Designing an antibody Fv against the repressor IclR

The target was IclR, a bacterial transcriptional repressor from Pseudomonadota. The site was a patch where short helices lie beside two strands and the loop that joins them.

Target sequence: MATTPIPAKRGRKPAAATAQQAGGQVQSLTRGLKLLEWIAESHSSVALTELAQQAGLPNSTTHRLLTTMQQLGFVRQVGELGHWAVGAHAFVVGSSFLQAAICWPLSTRSCAS

Starting Fv: VH: QVQLLESGAVLARPGTSVKISCKASGFTFTPKSFHWVKQRPGQGLEWIGGNNKNSGTEMYDPKFQGRVTITADTSTSTVFMELSSLRSEDTAVYYCARLYQDTIAYWGQGTLVTVSS VL: DIQMTQSPSSLSASVGDRVTITCKASQDIDGDLSWYQQKPEKAPKSLIYYADALRDGVPSRFSGSGSGTDYTLTISSLQPEDFATYYCLQDRTSLPTFGGGTKVEIK

Co-folded model of the target and the binder:
């Protein structure tokens, strides 16, 4: 079983020049969405230090991202240690996909166009 | 409503041992979330020991030279710190502390240990 | 071991003053720094964690900042109840260490 490595370098490695030129990505948005995915994959709550190690980010940066997502309802603190879990708003937003995708494949009666 | 209640003050002789208790209430008991901190009269705070948040092992400040042992009793939601071979410089207030978000957030009221011949 | 050099060791200020306390780490601690307030004969109280996050119930006049090796606690408008000693703590390494403390006295 491999141990979770300690990040060797600060932050991210820039993508290749072409990807960087095309990648006008907002780094904080990418980082936040990845954190949400990792929390969801745990199927339970996750410690901040574990998330930070997975992300290769400082604990303080990870905490700042998580508190921003919490204010928007995408994550929540649970338990007596204040670990992180997926918040209800993530389900609300994700359910919109089920509405659209299910209606078209099951159209014995088409949904409103 | 998180509450950490430490045992009462102790007067001890040099060379003996003391065992301080820290009873947790108002939350699910997690023994690895507790740390201990020393404060000599008129002095600053000194970390003694606790679970390392990265490795998960119990760590102790080498300045205590193996004289400190941290244990827990989950059936009573109590953490203990035992300090052996007491010396006069061990006269201090001893705090138990508990993590929230992997950082020390809650503190017991402190236990005064007085070591005198 | 990471040494935490906290300054000043003491200061005097008037109610309403802006107070700044600093902690310098002997090596990069990546924002793994907390601030605590301790009044005489009382247990420490947690103020700030992860360098700049305010604990619930802590007045907004307290703020934390910094990165790398240099960290600051600021009290924007000192109040009489802020008379206390303040400590920083790094917990980046397996051996957490406190700063030496800053005693804040109200004139």
């Amino acid at each position: 079983m491999a141990t979770t490595p300690i990040p060797a370098k600060r932050g991210r490695k820039p993508a290749a020049a072409t990807a960087q030129q095309a990648g006008g990505q907002v780094q904080s948005l990418t980082r936040g969405l990845k954190l949400l995915e990792w929390i969801a994959e745990s199927h339970s709550s996750v410690a901040l230090t574990e998330l930070a190690q997975q992300a290769g980010l400082p604990n303080s940066t990870t905490h700042r991202l998580l508190t921003t997502m919490q204010q928007l309802g995408f994550v929540r603190q649970v338990g007596e240690l204040g670990h992180w879990a997926v918040g209800a708003h993530a389900f609300v937003v994700g359910s919109s996909f089920l509405q659209a995708a299910i209606c078209w494949p099951l159209s014995t009666r088409s949904c409103a166009s | 409503q998180v509450q950490l209640l430490e045992s009462g003050a102790v007067l001890a002789r040099p060379g003996t041992s003391v065992k301080i208790s820290c009873k947790a209430s108002g939350f699910t008991f997690t023994p690895k979330s507790f740390h201990w901190v020393k404060q000599r009269p008129g002095q600053g705070l000194e970390w003694i020991g606790g679970n390392n948040k990265n490795s998960g092992t119990e760590m102790y400040d080498p300045k205590f030279q193996g004289r400190v042992t941290i244990t827990a009793d989950t059936s009573t939601s109590t953490v203990f710190m035992e300090l052996s071979s007491l010396r006069s410089e061990d006269t201090a207030v001893y705090y138990c502390a508990r993590l929230y978000q992997d950082t020390i957030a809650y503190w017991g009221q402190g236990t005064l240990v007085t070591v005198s011949s | 071991d990471i040494q935490m050099t906290q300054s000043p060791s003491s200061l005097s200020a008037s109610v309403g003053d802006r107070v700044t306390i600093t902690c310098k780490a002997s090596q990069d601690i990546d924002g793994d720094l907390s601030w605590y307030q301790q009044k005489p004969e009382k247990a420490p109280k947690s103020l700030i964690y992860y360098a700049d996050a305010l604990r619930d119930g802590v007045p907004s006049r307290f703020s934390g900042s910094g990165s790398g090796t240099d960290y600051t606690l600021t009290i924007s408008s000192l109040q009489p109840e802020d008379f206390a000693t303040y400590y920083c703590l790094q917990d980046r390494t397996s051996l957490p260490t406190f700063g030496g403390g800053t005693k804040v006295e109200i004139k």

Binder residues are labelled VH or VL and numbered sequentially along each chain, not by an antibody scheme; residues without a chain label belong to the target. All structures and effects here came from computation, and none was measured. Each step was compared with its parent, the best design up to that point.

At the start, VH faced the loop carrying Glu80, Leu81 and Gly82, and its CDR-H3 also reached Trp84 on a strand and the helical residues Leu48 and Thr49. VL lay along Pro58 and the helix bearing Asn59, Ser60, His63 and Arg64.

The first step put valine in place of VH Ser33 and histidine in place of VL Tyr50, and the variant was predicted to bind far worse. Ser33 had only grazed Leu81, whereas Tyr50, in CDR-L2, had rested against Leu48, Asn59, Ser60 and His63. The variant could not be placed reliably, so its contacts were unknown. A smaller, more polar ring may have covered that surface poorly, though the two substitutions were not separated.

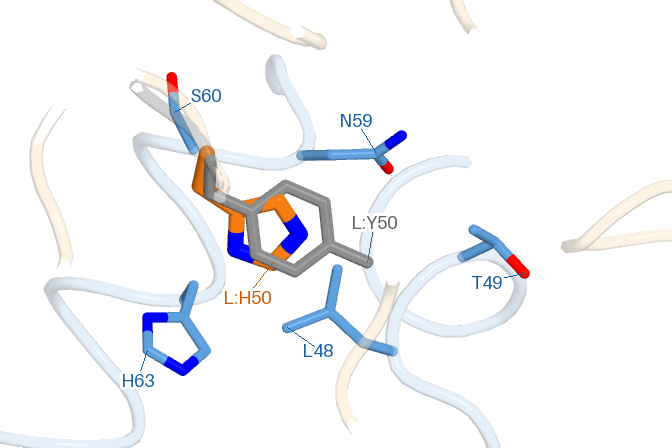
Histidine in place of VL Tyr50, laid onto the parent's pose near Leu48, Asn59, Ser60 and His63, with the old side chain gray, the new one orange and target residues blue. Each close-up shows one of several predicted models, with close polar atoms joined by dashes; the text counts only contacts that most of the models share.

Arginine in place of VH Phe27, in CDR-H1, was predicted to boost binding, and this design became the parent. The phenylalanine had leaned against Glu80; the arginine hydrogen-bonded to it through its own backbone, and VH Tyr100 gained a hydrogen bond to Gln77. A positive charge may suit the neighbourhood of a glutamate, but Arg27 formed no salt bridge in the model.

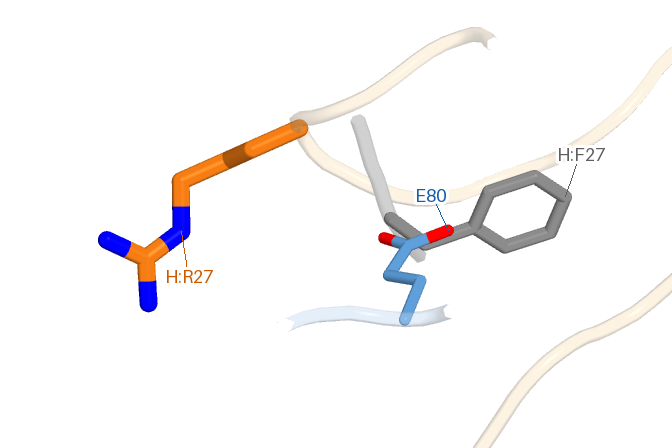
Arginine in place of VH Phe27 beside Glu80, with the old binder laid onto the new pose.

Next came tyrosine in place of VH Asp102 with asparagine in place of VL Gly31, a pair predicted to diminish binding greatly. Asp102, in CDR-H3, had hydrogen-bonded to the backbone of Leu48 and Thr49 and to the Thr49 side chain. The tyrosine instead lay against Leu48, His63 and Gly82, bonding to the Gly82 backbone and Trp84, while Asn31 met Ser60 more fully than the glycine had. The pose shifted: VH Thr30 and Gln101 gained bonds to Glu80, but Arg27 lost its own, and VH contacts from Thr30 to Leu81 and Lys53 to Thr49 disappeared. A carboxylate is well suited to backbone NH groups at the start of a helix, and the new contacts probably could not replace that anchor.

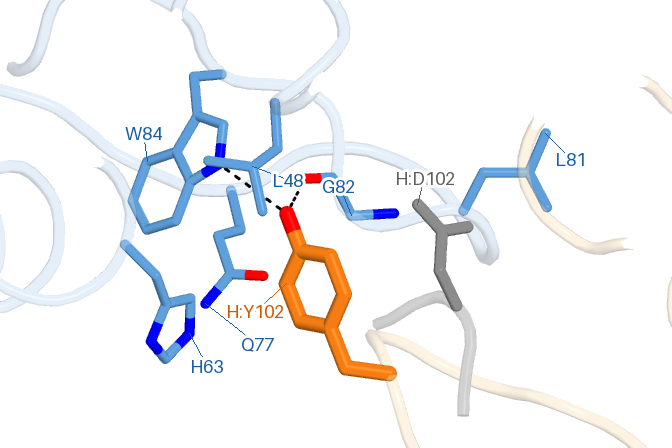
Tyrosine in place of VH Asp102 among Leu48, His63, Gly82 and Trp84, with the old binder laid onto the new pose.

With phenylalanine back in place of VH Arg27 and glycine in place of VH Tyr100, the Fv was predicted to bind much worse. No dependable pose emerged. The reversal undid the earlier gain, and glycine removed a CDR-H3 ring that had spanned Gln77, Glu80, Leu81 and Gly82. Since the starting design had been placed with Phe27, losing the ring, and perhaps loosening the loop, was the likelier cause.

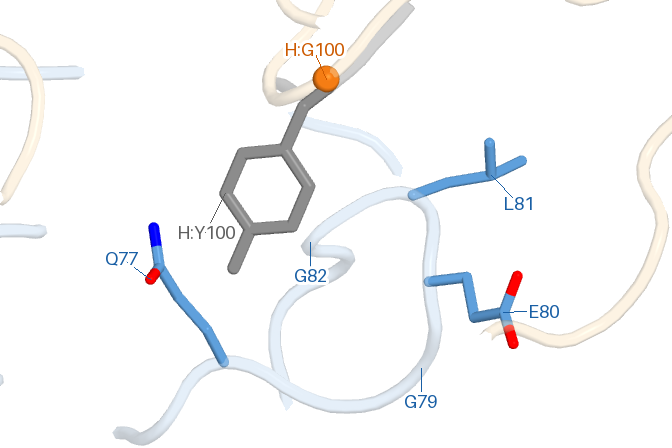
Glycine in place of VH Tyr100, laid onto the parent's pose near Gln77, Glu80, Leu81 and Gly82.

Serine in place of VH Asp102, together with asparagine in place of VL Asp32, was predicted to diminish binding sharply. The model could not settle on a complex. Both substitutions removed a hydrogen-bonding carboxylate, one at Leu48 and Thr49, the other, in CDR-L1, at Asn59. Serine was probably too short, and lacked the charge, to stand in for Asp102.

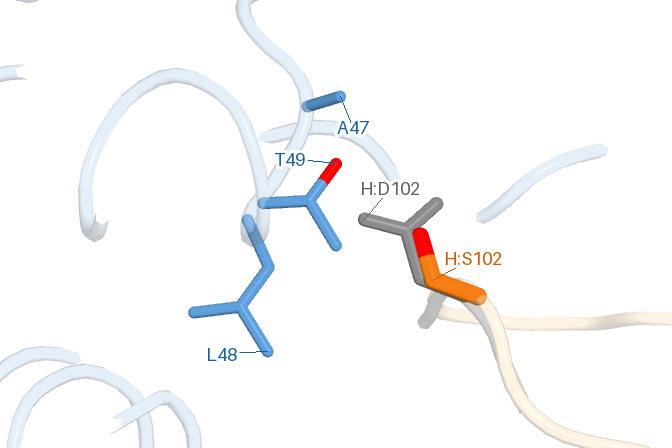
Serine in place of VH Asp102 near Ala47, Leu48 and Thr49.

A step with serine in place of VH Gly26 and arginine in place of VH Lys53 left predicted binding about the same. Ser26 hydrogen-bonded to Glu80, which the glycine had hardly reached, and Arg53, in CDR-H2, lay against Thr49 as the lysine had. VH Tyr100 lost its bond to Gln77, perhaps offsetting the gain. The parent was kept.

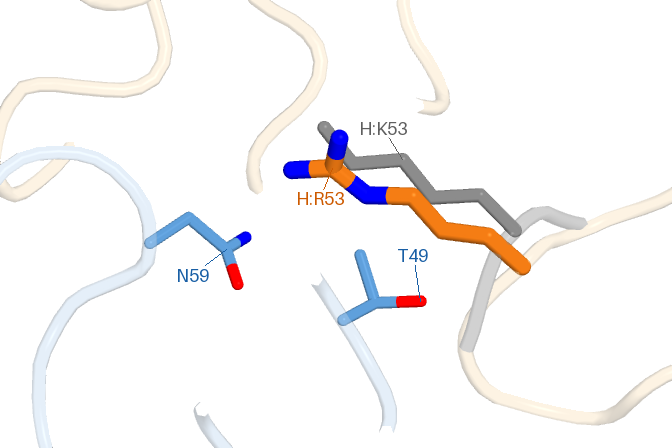
Arginine in place of VH Lys53 near Thr49 and Asn59.

Threonine in place of VH Ser33 was likewise predicted to make little difference and was not kept. In this parent the serine touched Leu81, and threonine did the same. Because threonine is shaped like valine, this pointed toward VL His50 as the trouble in the first step, although valine does lack the hydroxyl.

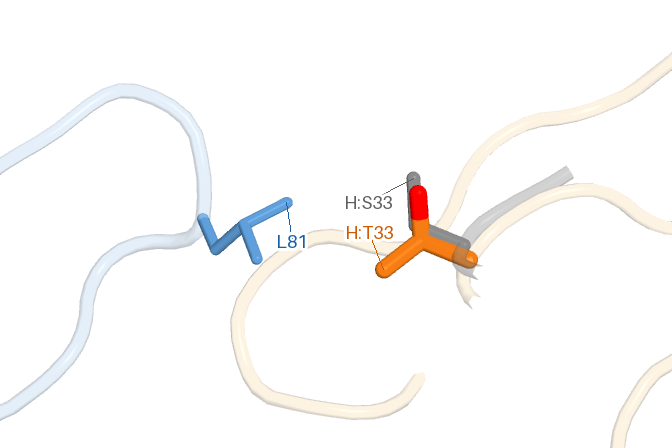
Threonine in place of VH Ser33 beside Leu81.

The variant carrying glutamate in place of VH Gln101 and serine in place of VL Tyr50 was predicted to bind far worse. Its position on the target was uncertain. Gln101 had hydrogen-bonded to Trp84 and the Gly82 backbone, and paired main chain to main chain with Leu81. Glutamate lacks the amide's donor group and serine lacks the tyrosine's ring, so either could have been responsible.

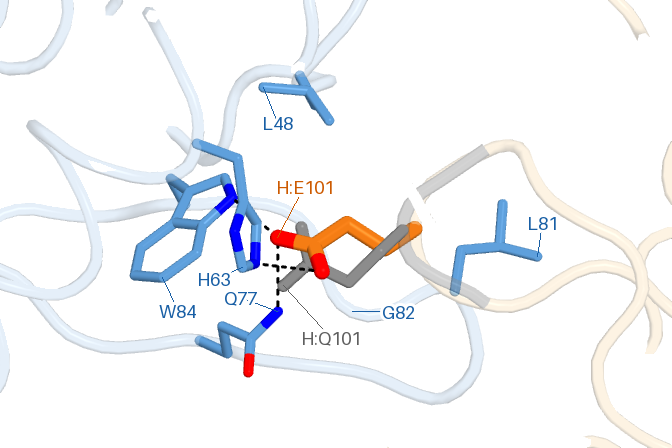
Glutamate in place of VH Gln101 near Gln77, Leu81, Gly82 and Trp84.

In CDR-L1, glutamate in place of VL Asp30 and phenylalanine in place of VL Asp32 were together predicted to diminish binding severely. Here too the complex could not be modelled with confidence. Asp30 had rested on Pro58, and Asp32 had hydrogen-bonded to Asn59. Phenylalanine is bulky and cannot make that bond, which made it the stronger suspect.

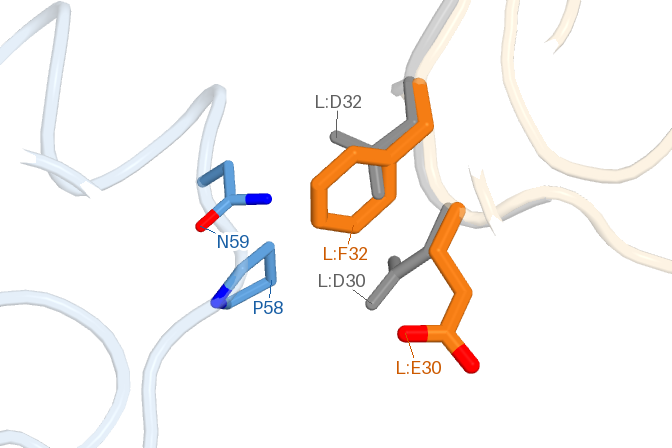
Phenylalanine in place of VL Asp32 and glutamate in place of VL Asp30, laid onto the parent's pose near Pro58 and Asn59.

Phenylalanine in place of VL Tyr50 was predicted to bind about as well as the parent, which stayed. The ring still covered Leu48, Asn59, Ser60 and His63, so the hydroxyl appeared dispensable.

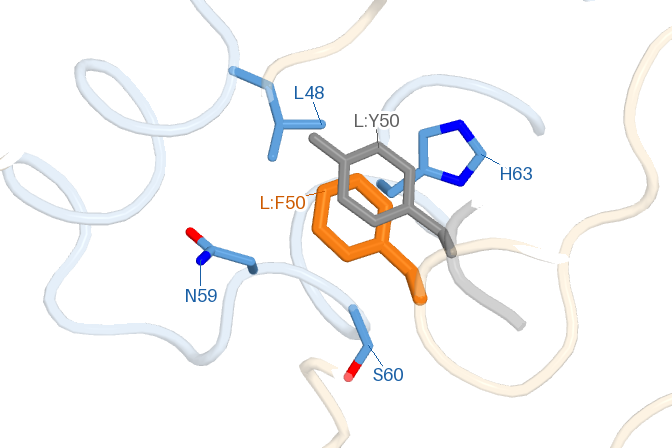
Phenylalanine in place of VL Tyr50 among Leu48, Asn59, Ser60 and His63.

Isoleucine in place of VH Tyr100, combined with glutamine in place of VL Tyr50, was predicted to bind much worse. No trustworthy pose was found. The pair removed the ring over the Glu80 loop and the ring beside His63 at once. Neither a branched nor a flexible polar side chain offers such a flat face, but their shares of the loss were unknown.

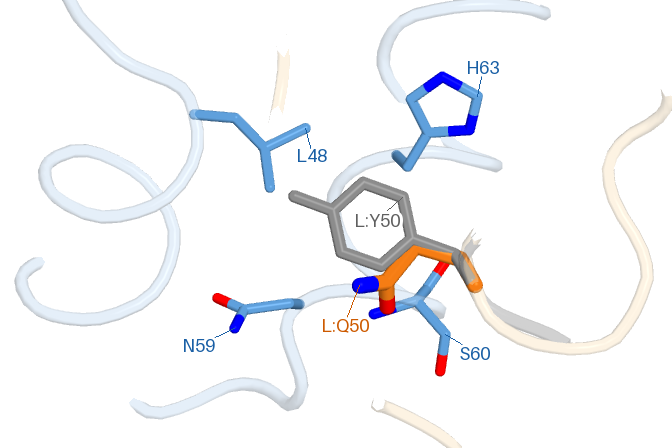
Glutamine in place of VL Tyr50, laid onto the parent's pose near Leu48, Asn59, Ser60 and His63.

On its own, asparagine in place of VL Asp32 was predicted to diminish binding. It kept a hydrogen bond to Asn59 but no longer sat snugly against it, and a neutral amide may be a weaker partner than a carboxylate. The loss was smaller than when VH Ser102 accompanied it, implying that removing Asp102 had carried its own cost.

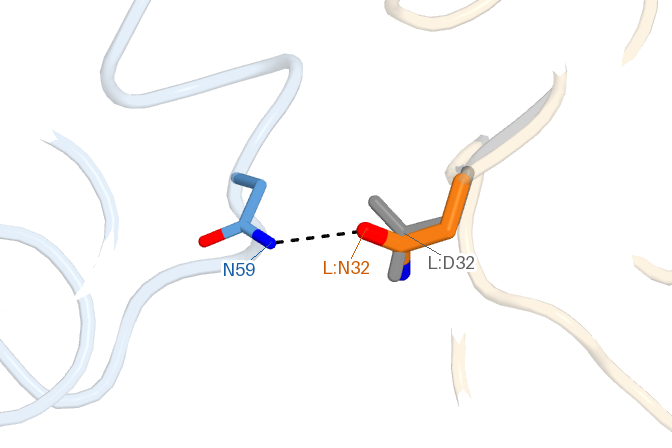
Asparagine in place of VL Asp32 beside Asn59.

Asparagine in place of VH Gln101 and threonine in place of VL Asp52 gave a design predicted to bind better, and both were carried forward. The shorter amide kept the bonds to Trp84 and the Leu81 backbone, gave up the one to Gly82, and added bonds to His63 and Gln77. Thr52 only brushed Arg64, where the aspartate had formed a salt bridge, and VH Tyr100 lost its bond to Gln77. The rearranged bonding of Asn101 plausibly outweighed these losses, though neither substitution was tested alone.

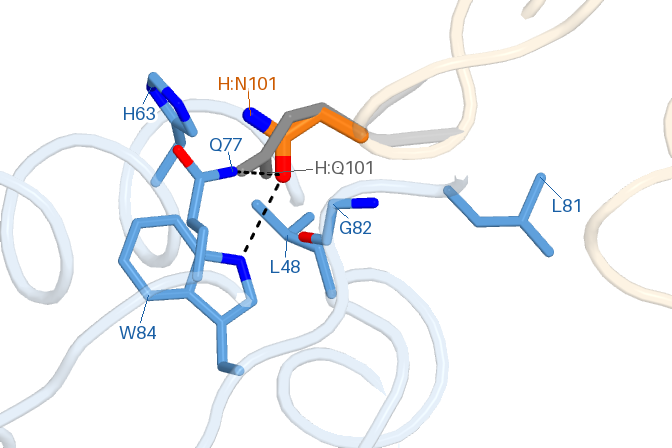
Asparagine in place of VH Gln101 among His63, Gln77, Leu81 and Trp84.

Glutamate in place of VL Asp30, now paired with phenylalanine in place of the framework residue VL Tyr49, was predicted to boost binding, making this the new parent. Residue 30 traded its contact with Pro58 for a hydrogen bond from its backbone to Ser60. Phe49 stayed against His63 without the tyrosine's hydrogen bond; VH Asn101 also lost its bond to His63, while VH Ser33 regained contact with Leu81. These exchanges did not clearly explain the gain, but they showed that Glu30 could be accommodated, adding to the suspicion on VL Phe32.

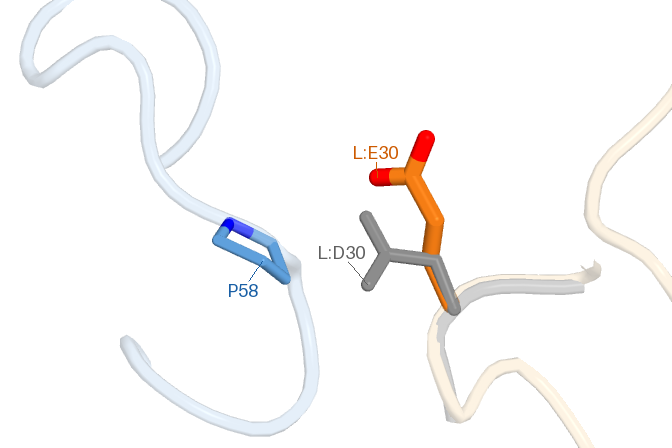
Glutamate in place of VL Asp30 near Pro58.

Glutamine back in place of VH Asn101, with serine in place of VL Tyr50, was predicted to diminish binding heavily. The variant had no reliable pose. Asn101 had been bonded to Gln77, Leu81 and Trp84, but glutamine had served there in earlier parents, so the loss of the Tyr50 ring was the more probable cause.

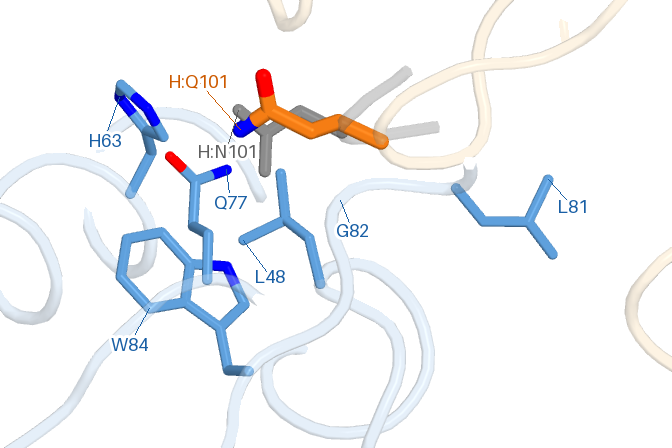
Glutamine in place of VH Asn101 near Gln77, Leu81 and Trp84.

Predicted binding hardly moved with threonine in place of VH Gly26 and tyrosine in place of VH Thr30, and the parent stood. Thr26 settled against Glu80, Tyr30 took over the contact with Leu81, and the VH Thr28 backbone bonded to Glu80. Meanwhile VH Ser33 left Leu81 and VH Tyr100 left Gln77, so the added bulk seemed only to redistribute contacts.

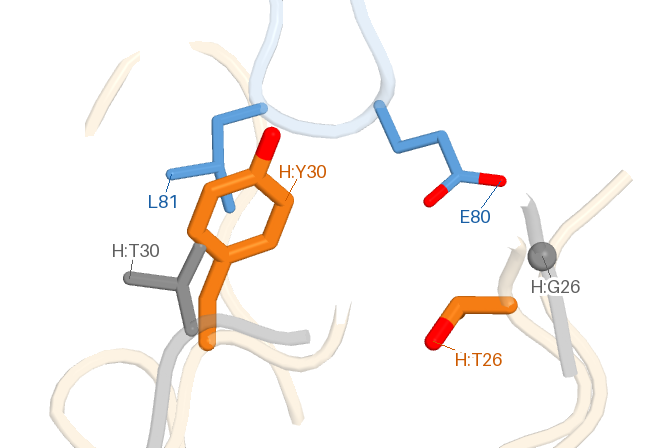
Tyrosine in place of VH Thr30 and threonine in place of VH Gly26 near Glu80 and Leu81.

Threonine in place of VH Gly26 with aspartate in place of VH Leu99 was predicted to leave binding essentially unchanged, and was not kept. Thr26 hydrogen-bonded to Glu80 without evident benefit. Residue 99, in CDR-H3, remained at the fringe of Glu80 and Leu81, which may be why so different a side chain was tolerated.

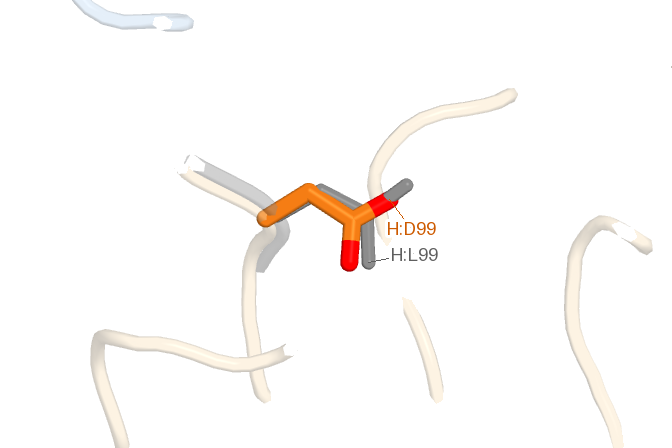
Aspartate in place of VH Leu99, with no target residue close enough to be drawn.

The best design overall carried VH Arg27 and Asn101 with VL Glu30, Phe49 and Thr52. It was predicted to bind far better than the starting Fv, and its interface was modelled with confidence.

Final Fv: VH: QVQLLESGAVLARPGTSVKISCKASGRTFTPKSFHWVKQRPGQGLEWIGGNNKNSGTEMYDPKFQGRVTITADTSTSTVFMELSSLRSEDTAVYYCARLYNDTIAYWGQGTLVTVSS VL: DIQMTQSPSSLSASVGDRVTITCKASQDIEGDLSWYQQKPEKAPKSLIFYATALRDGVPSRFSGSGSGTDYTLTISSLQPEDFATYYCLQDRTSLPTFGGGTKVEIK

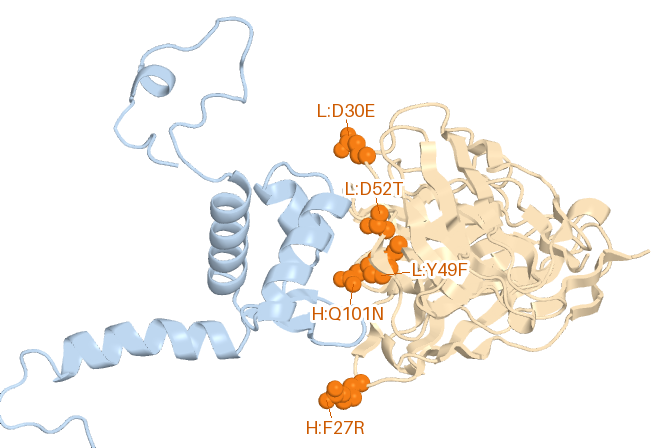
The whole final complex, with the target pale blue, the binder pale orange and side chains that differ from the start as orange spheres.

On the VH side, the predictions favored a short carboxylate at 102 for Leu48 and Thr49, a small neutral amide at 101 for Gln77 and Trp84, and an aromatic ring at 100 across the Glu80 loop. Arginine was preferred to phenylalanine at 27, near Glu80, which in the final model also formed a salt bridge with VH Arg98. On the VL side they favored tyrosine or phenylalanine at 50, aspartate at 32 for Asn59, and the pairing of Glu30 with Phe49 along Ser60 and His63. Much of this rested on paired substitutions, so individual roles remained inferences.

The salt bridge to Arg64 appeared expendable, and extra contacts or bulk from VH 26, 30 and 33 brought no predicted gain. The changes to avoid were those that accompanied the predicted losses: a smaller or more polar side chain at VL 50, removal of the ring at VH 100, and replacement of the aspartate at VH 102 or VL 32.